# Mutating a minibinder against a Bacteroides HicB antitoxin

The target is a HicB family antitoxin from a Bacteroides toxin-antitoxin system, possibly a single domain of it.

Target sequence: MSRKDLQYYKSLEYNVIIKKEELDGEKWYVAYCNELGLNACHGIGEDKVSALNSFIEEKDAFIEMLYEKGEPIPEVVNEEQNSSGTFSVRTSSWVHSSLIQQAKMNGVSLNSYVNQLLAYGIGQHDVSLKCERKIDEIDEKITAQNDMIFPK

Starting binder sequence: SEEIIRELKKTTAQIKILLRQIADFIANIGKKSPEEREYFFSKELPNMIYVIGYLADKLEELLAQ

A model of the two together, with the target as the first chain:
């Protein structure tokens, strides 16, 4: 009942991830999106552009299959985040103490320091100096529910 | 032709990737929750099998050229 027409789903612009694979000594690029998963729907090519074009073709065929079957078709996950950004983490007392000490040495709050490390660990930041300028801006995002739980 | 051979290699690699993913899930099944197992076997695996069949049909078409 709330299902859109086929052209709507085929027009969706998924975020494509391209990675390298090696099979029998040959290197391939594999393209996929998280919404459709790597398992059933992917493109492949000798270079990134070829893999992307292959993915677009396979995506259209896969969406047509799901549509014809009346199966739910995953839509693009919107980047709009309405979450508080608050969550709980259980750590050792040694990790907790180390984080407290390092935050003090860097002149930032515990929450800001932990946020910097998490951002770095996600692999989106090249250099710690670039992250320091963003810490002040991120601080307001961690505000009212600002404590990452460090039991022990 | 050279293009047909390239397409055969590509299609074969796609099948191998799918088979590797199935094998990897099974090899790690003891680490999967009941919910993850149910989702894989009821949803993902049937779709993967369908796609493998589609790719096998594509190989047949390429060989007929």

Every structure and binding outcome here is predicted by computation, and none is measured.

## 1. Lys10Tyr and Val51Lys

Mutating the binder with Lys10Tyr in helix 1 and Val51Lys in helix 2 is predicted to diminish binding. Neither this candidate nor the starting binder can be placed reliably on the target, so contacts offer no explanation. The starting binder remains the parent sequence.

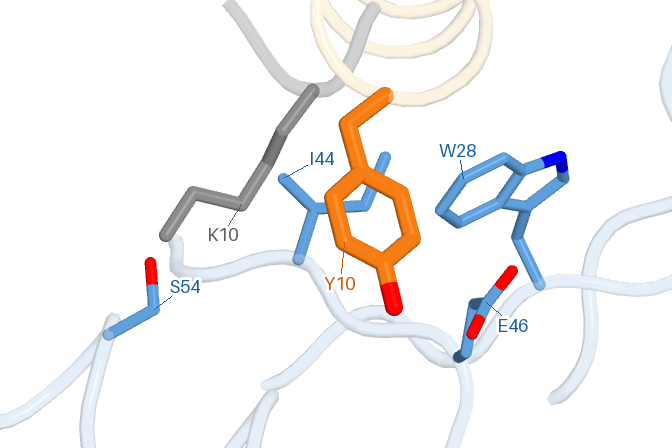
Lys10Tyr, with the old side chain gray, the new one orange, and target Trp28, Ile44, Glu46 and Ser54 blue. Each close-up shows one of several predicted models, with close polar atoms joined by dashes; the text goes by what most predictions agree on, which may be fewer bonds.

## 2. Arg6Tyr and Ala13Trp

Arg6Tyr and Ala13Trp, both in helix 1, leave predicted binding about the same. Even with the added aromatic rings, the binder's placement stays uncertain, and neither mutation is kept.

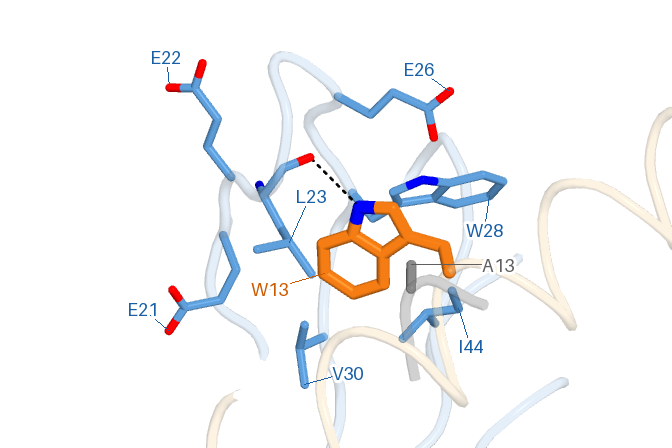
Ala13Trp, shown with target residues including Leu23, Trp28, Val30 and Ile44.

## 3. Ile17Tyr and Glu44Asp

Together, Ile17Tyr in helix 1 and Glu44Asp in helix 2 are predicted to boost binding greatly. The binder now has a well-defined placement. Its Tyr17 lies against target Lys19, Glu21, Leu23, Val30 and His42, and hydrogen-bonds to that lysine. Binder Asp44 hydrogen-bonds to target Asn39.

Tyrosine's broad ring and polar tip plausibly suit this mixed patch of hydrophobic and polar groups, though either mutation could drive the gain. This candidate becomes the parent sequence.

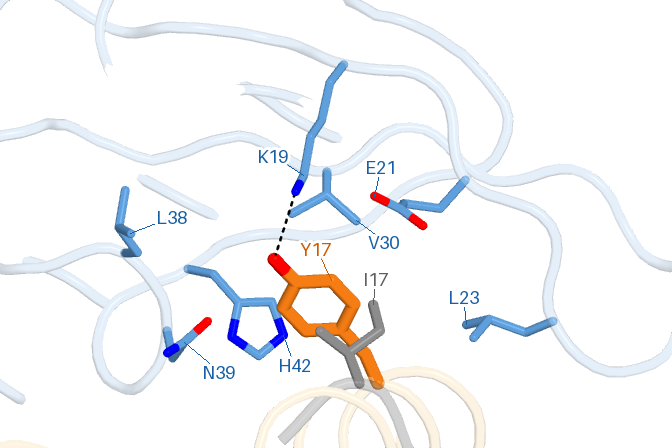
Ile17Tyr among target Lys19, Glu21, Leu23, Val30 and His42.

## 4. Asn47Asp and Tyr54Arg

The helix 2 pair Asn47Asp and Tyr54Arg is predicted to boost binding. Where binder Tyr54 only grazes target Glu58, Arg54 forms a salt bridge with it and rests against target Ala61. Binder Asp47 keeps the asparagine's contact with target Phe62, although it sits near the likewise negative target Glu71.

Elsewhere, binder Lys10 gains a salt bridge to target Glu57, and binder Gln14 a hydrogen bond to target Glu58. Better pairing with this acidic target helix may explain the result. Both mutations carry forward.

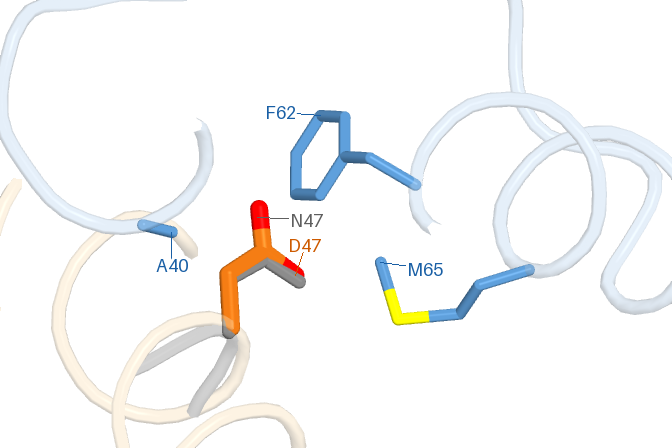
Asn47Asp near target Ala40, Phe62 and Met65, with the old binder overlaid on the new pose.

## 5. Arg20Gln and Glu35Met

Predicted binding hardly moves with Arg20Gln in helix 1 and Glu35Met in helix 2. Glutamine gives up the arginine's salt bridge to target Glu21 and its hydrogen bond to the backbone of target Glu22, while the methionine makes no lasting contact. A new salt bridge between binder Asp47 and target Lys69 may offset the losses. The parent sequence is unchanged.

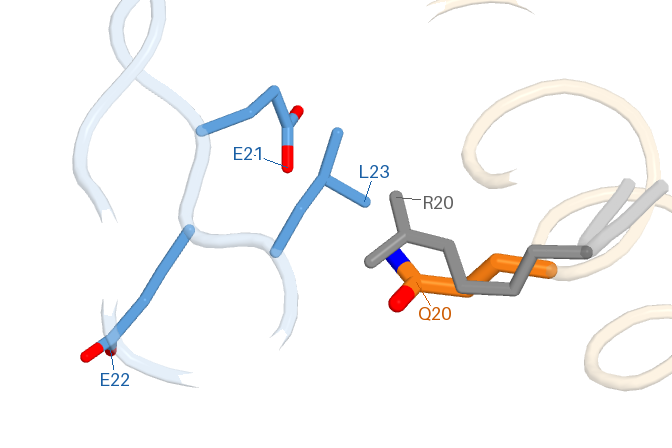
Arg20Gln beside target Glu21, Glu22 and Leu23.

## 6. Tyr17Ile and Arg54Lys

Combining Tyr17Ile with Arg54Lys is predicted to diminish binding sharply. Isoleucine touches only target Ile44, forfeiting the tyrosine's wide footprint and hydrogen bonds. Lysine preserves the charge at position 54 but loses the salt bridge to target Glu58, perhaps because it lacks arginine's reach and broad guanidinium group. Both mutations are discarded.

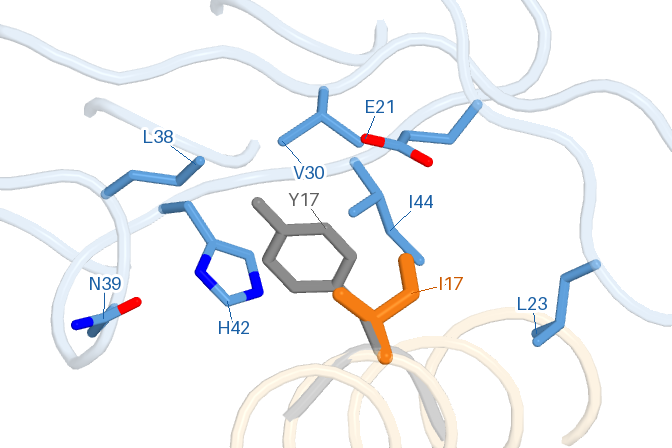
Tyr17Ile with target Glu21, Leu23, Val30, His42 and Ile44.

## 7. Gln21Glu and Val51Ile

A large drop in binding is predicted for Gln21Glu in helix 1 with Val51Ile in helix 2. Glutamate still touches target Asn39 but loses the glutamine's hydrogen bond, possibly because its side chain cannot act as a donor. Isoleucine, although larger than valine, makes less contact with target Ala40, which suggests a poorer fit. The parent sequence stands.

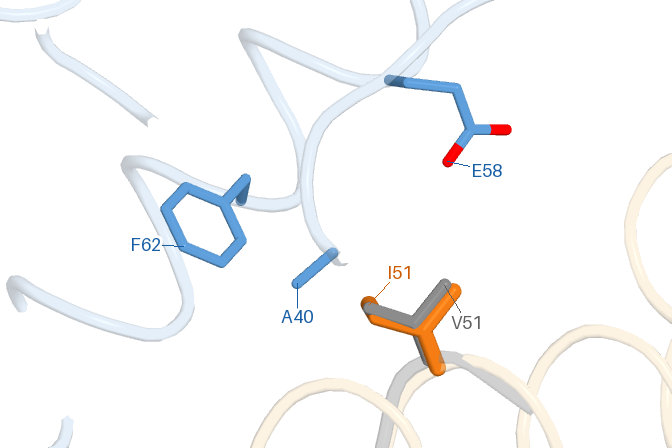
Val51Ile near target Ala40, Glu58 and Phe62.

## 8. Tyr17Ile and Arg20Tyr

This candidate, carrying Tyr17Ile and Arg20Tyr, is predicted to diminish binding and is set aside. Binder Ile17 meets target His42 and Ile44 but cannot replace the tyrosine's hydrogen bonds. Binder Tyr20 stays against target Leu23, exchanging the salt bridge to target Glu21 for a hydrogen bond to target Asp24. A ring one turn along the helix apparently does not make up for these losses.

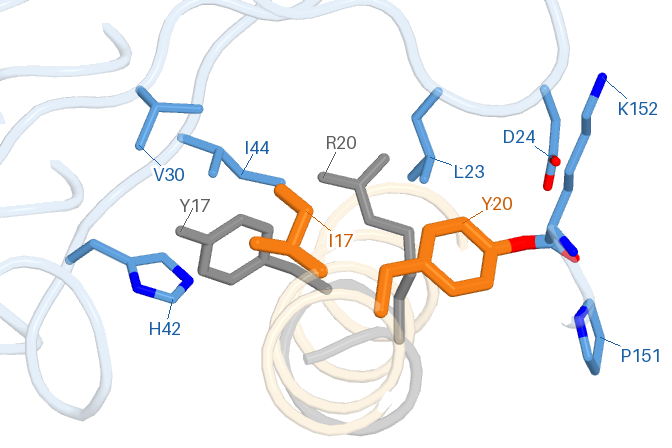
Tyr17Ile and Arg20Tyr with target Leu23, Asp24, Val30, His42 and Ile44.

## 9. Lys10Phe and Asp44Ser

Lys10Phe with Asp44Ser is predicted to diminish binding markedly. Phenylalanine settles against target Trp28 and Glu46, the lysine's salt bridge to target Glu57 disappears, and the binder shifts. Serine retains the hydrogen bond to target Asn39, but binder Gln14 loses its own to target Glu58. The cost may lie in this wider rearrangement, and neither mutation is retained.

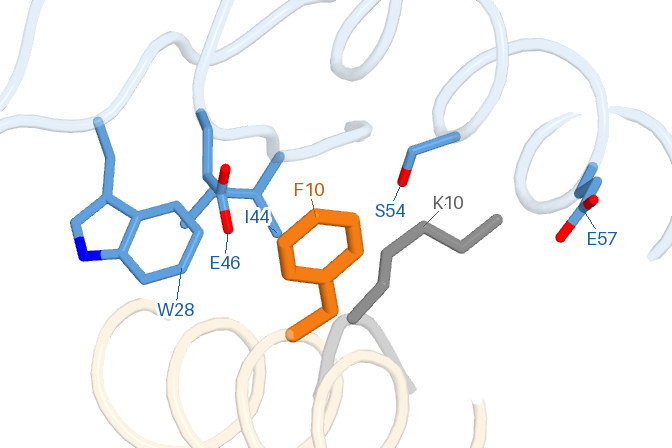
Lys10Phe amid target Trp28, Ile44, Glu46 and Glu57.

## 10. Lys16Gln and Asp47Glu

With Lys16Gln in helix 1 and Asp47Glu in helix 2, predicted binding diminishes. The lysine's salt bridge to target Asp24 becomes a hydrogen bond, probably a weaker link. Binder Glu47 still contacts target Phe62, but binder Lys43 loses its salt bridge to target Glu71. The parent sequence stays.

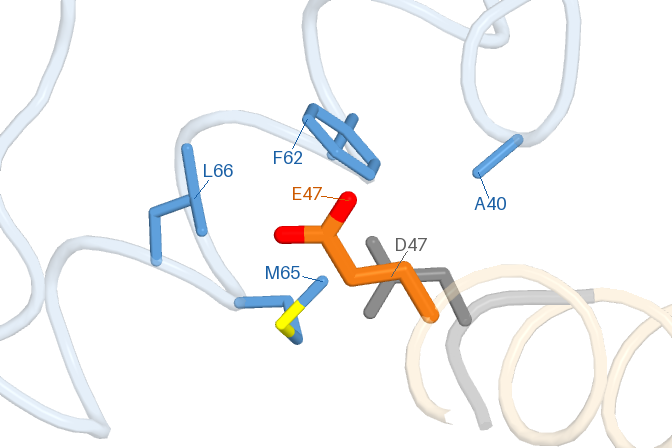
Asp47Glu beside target Ala40, Phe62, Met65 and Leu66.

## 11. Asp44Phe and Tyr50Arg

Introducing Asp44Phe and Tyr50Arg into helix 2 is predicted to diminish binding. Phenylalanine leans on target Gly37 and Leu38 but cannot hydrogen-bond to target Asn39. Arginine keeps the tyrosine's contact with target Met65 and pairs with target Glu71, yet approaches the positive target Lys69, which may cancel that benefit. The candidate is dropped.

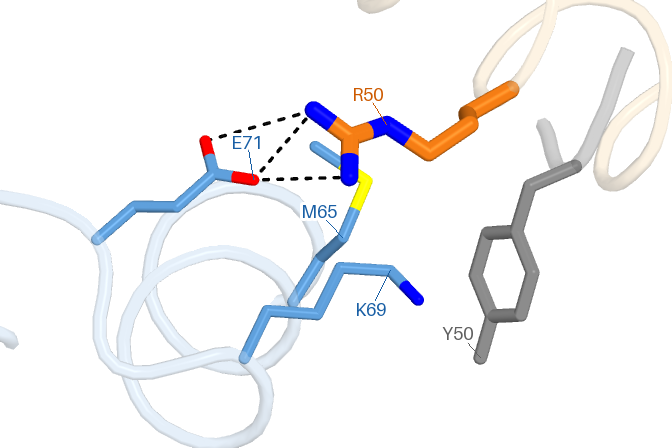
Tyr50Arg with target Met65, Lys69 and Glu71.

## 12. Leu18Ser and Ala23Gly

In helix 1, Leu18Ser and Ala23Gly are predicted to boost binding. Serine replaces leucine's packing against target Asn39 and His42 with a hydrogen bond to that histidine, so a small polar group may suit this loop. Binder position 23 makes no stable contact before or after, and its contribution is unclear.

Binder Lys10 trades target Glu57 for target Trp28, and binder Asp47 pairs with target Lys69. Binder Tyr17 gains packing against target Leu38 while losing its hydrogen bond to target Lys19, which therefore seems dispensable. Both mutations join the parent sequence.

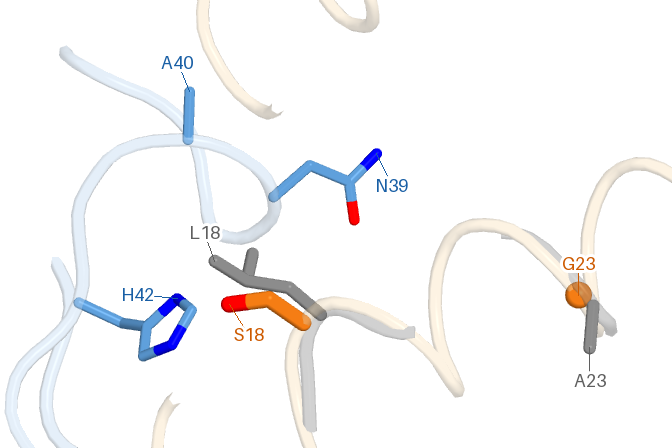
Leu18Ser and Ala23Gly, shown with target Asn39, Ala40 and His42.

## 13. Lys9Asn and Asp47Lys

Weaker binding is predicted for Lys9Asn plus Asp47Lys, so neither is adopted. Binder position 9, in helix 1, only brushes target Trp28 either way. Binder Lys47 gives up the salt bridge to target Lys69 and pairs with target Glu71, which binder Lys43 releases. The binder's lysines may be competing for the same partner.

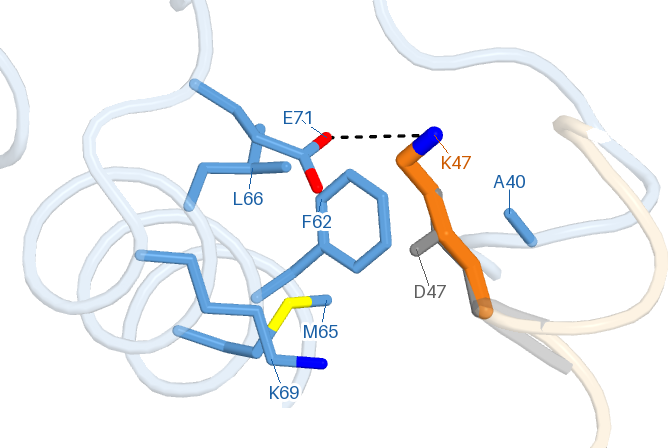
Asp47Lys near target Phe62, Met65, Lys69 and Glu71.

## 14. Ala13Gly and Asp47Asn

Ala13Gly and Asp47Asn are together predicted to diminish binding. Glycine removes the methyl group resting on target Trp28 and may loosen helix 1. Neutral asparagine stays against target Phe62 but loses both the contact with target Met65 and the salt bridge to target Lys69. Either mutation could be responsible, and the parent sequence is kept.

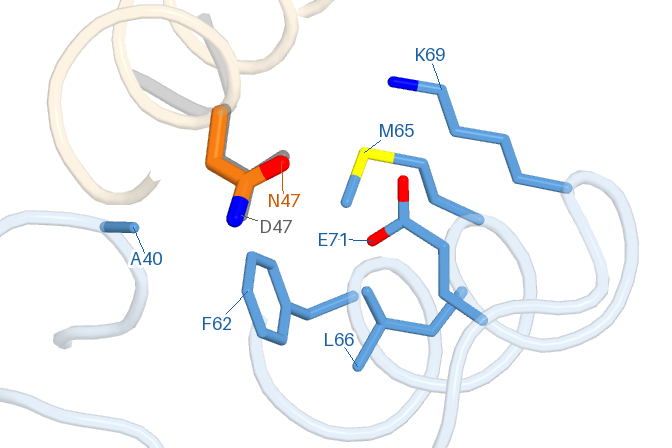
Asp47Asn with target Phe62, Met65, Lys69 and Glu71.

## 15. Glu35Arg and Tyr39Phe

The helix 2 mutations Glu35Arg and Tyr39Phe are predicted to leave binding essentially unchanged. Neither position engages the target consistently before or after, which probably explains why even a charge reversal is tolerated. They are not carried forward.

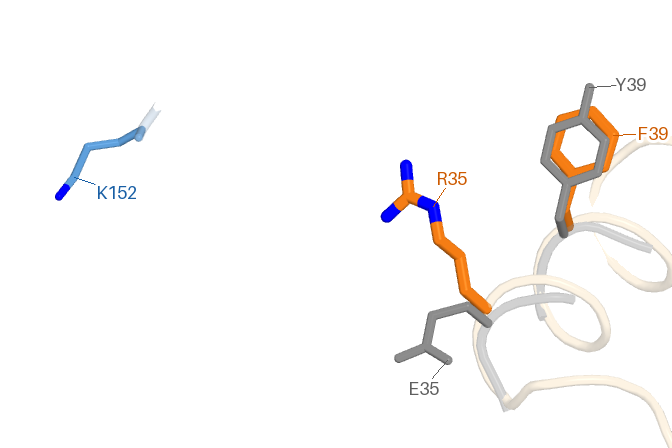
Glu35Arg and Tyr39Phe, shown with target Lys152.

## 16. Asp44Tyr and Arg54Asp

Pairing Asp44Tyr with Arg54Asp is predicted to diminish binding severely. The bulky tyrosine loses the hydrogen bond to target Asn39 and merely skims target Ala40. Aspartate, short and negative, cannot replace arginine's salt bridge to target Glu58. Binder Ser18 also loses its hydrogen bond to target His42. The candidate is rejected.

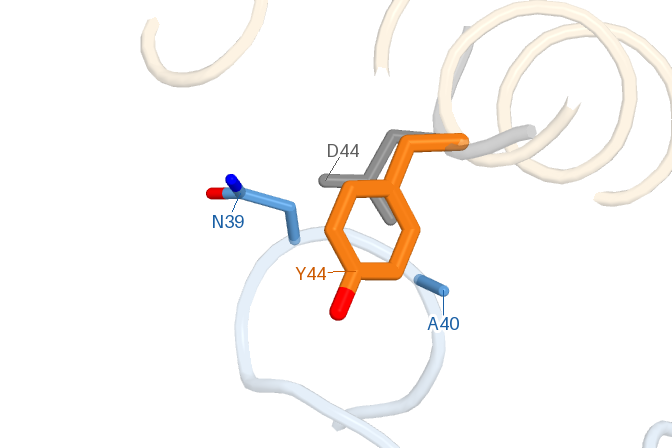
Asp44Tyr beside target Asn39 and Ala40.

## What the predictions favor

The best design is candidate 12, which carries Ile17Tyr, Leu18Ser, Ala23Gly, Glu44Asp, Asn47Asp and Tyr54Arg. It has a confidently modelled interface and is predicted to bind far better than the starting binder.

Final binder sequence: SEEIIRELKKTTAQIKYSLRQIGDFIANIGKKSPEEREYFFSKDLPDMIYVIGRLADKLEELLAQ

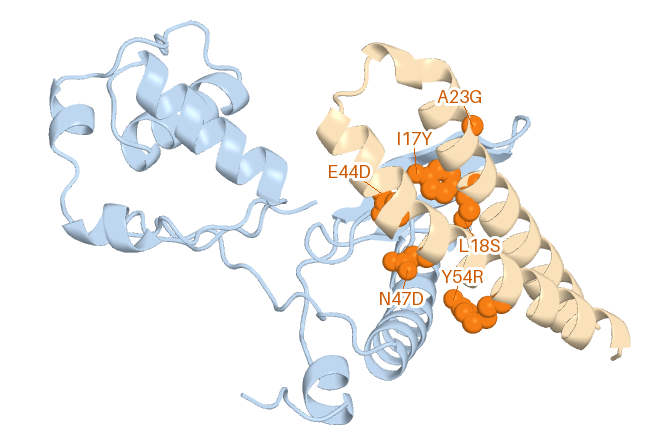
The final complex, with the target pale blue, the binder pale orange and side chains that differ from the start as orange spheres.

Because the mutations come in pairs, preferences at single positions are inferences. On binder helix 1, the predictions favor tyrosine at 17, spread over target Glu21, Leu23, Val30, Leu38 and His42. Around it, binder Gln14, Ser18 and Gln21 supply hydrogen bonds to target Glu58, His42 and Asn39, respectively. Positive side chains at 16 and 20 meet target Asp24 and Glu21, although binder Arg20 appears replaceable. Binder Lys10 and Ala13 cover target Trp28.

On helix 2, they favor aspartate at 44 for target Asn39, arginine at 54 for target Glu58, and aspartate at 47 beside target Phe62 and Lys69. Binder Lys43 pairs with target Glu71, while binder Met48 and Tyr50 provide packing against target Ala40 and Met65.

The predictions argue against isoleucine at 17, aromatic residues at 10 or 44, and replacing the binder's Asp47 or Arg54. Even conservative swaps, such as Gln21Glu with Val51Ile, can be costly, so this target appears to want a match in side-chain length and hydrogen bonding as well as in charge.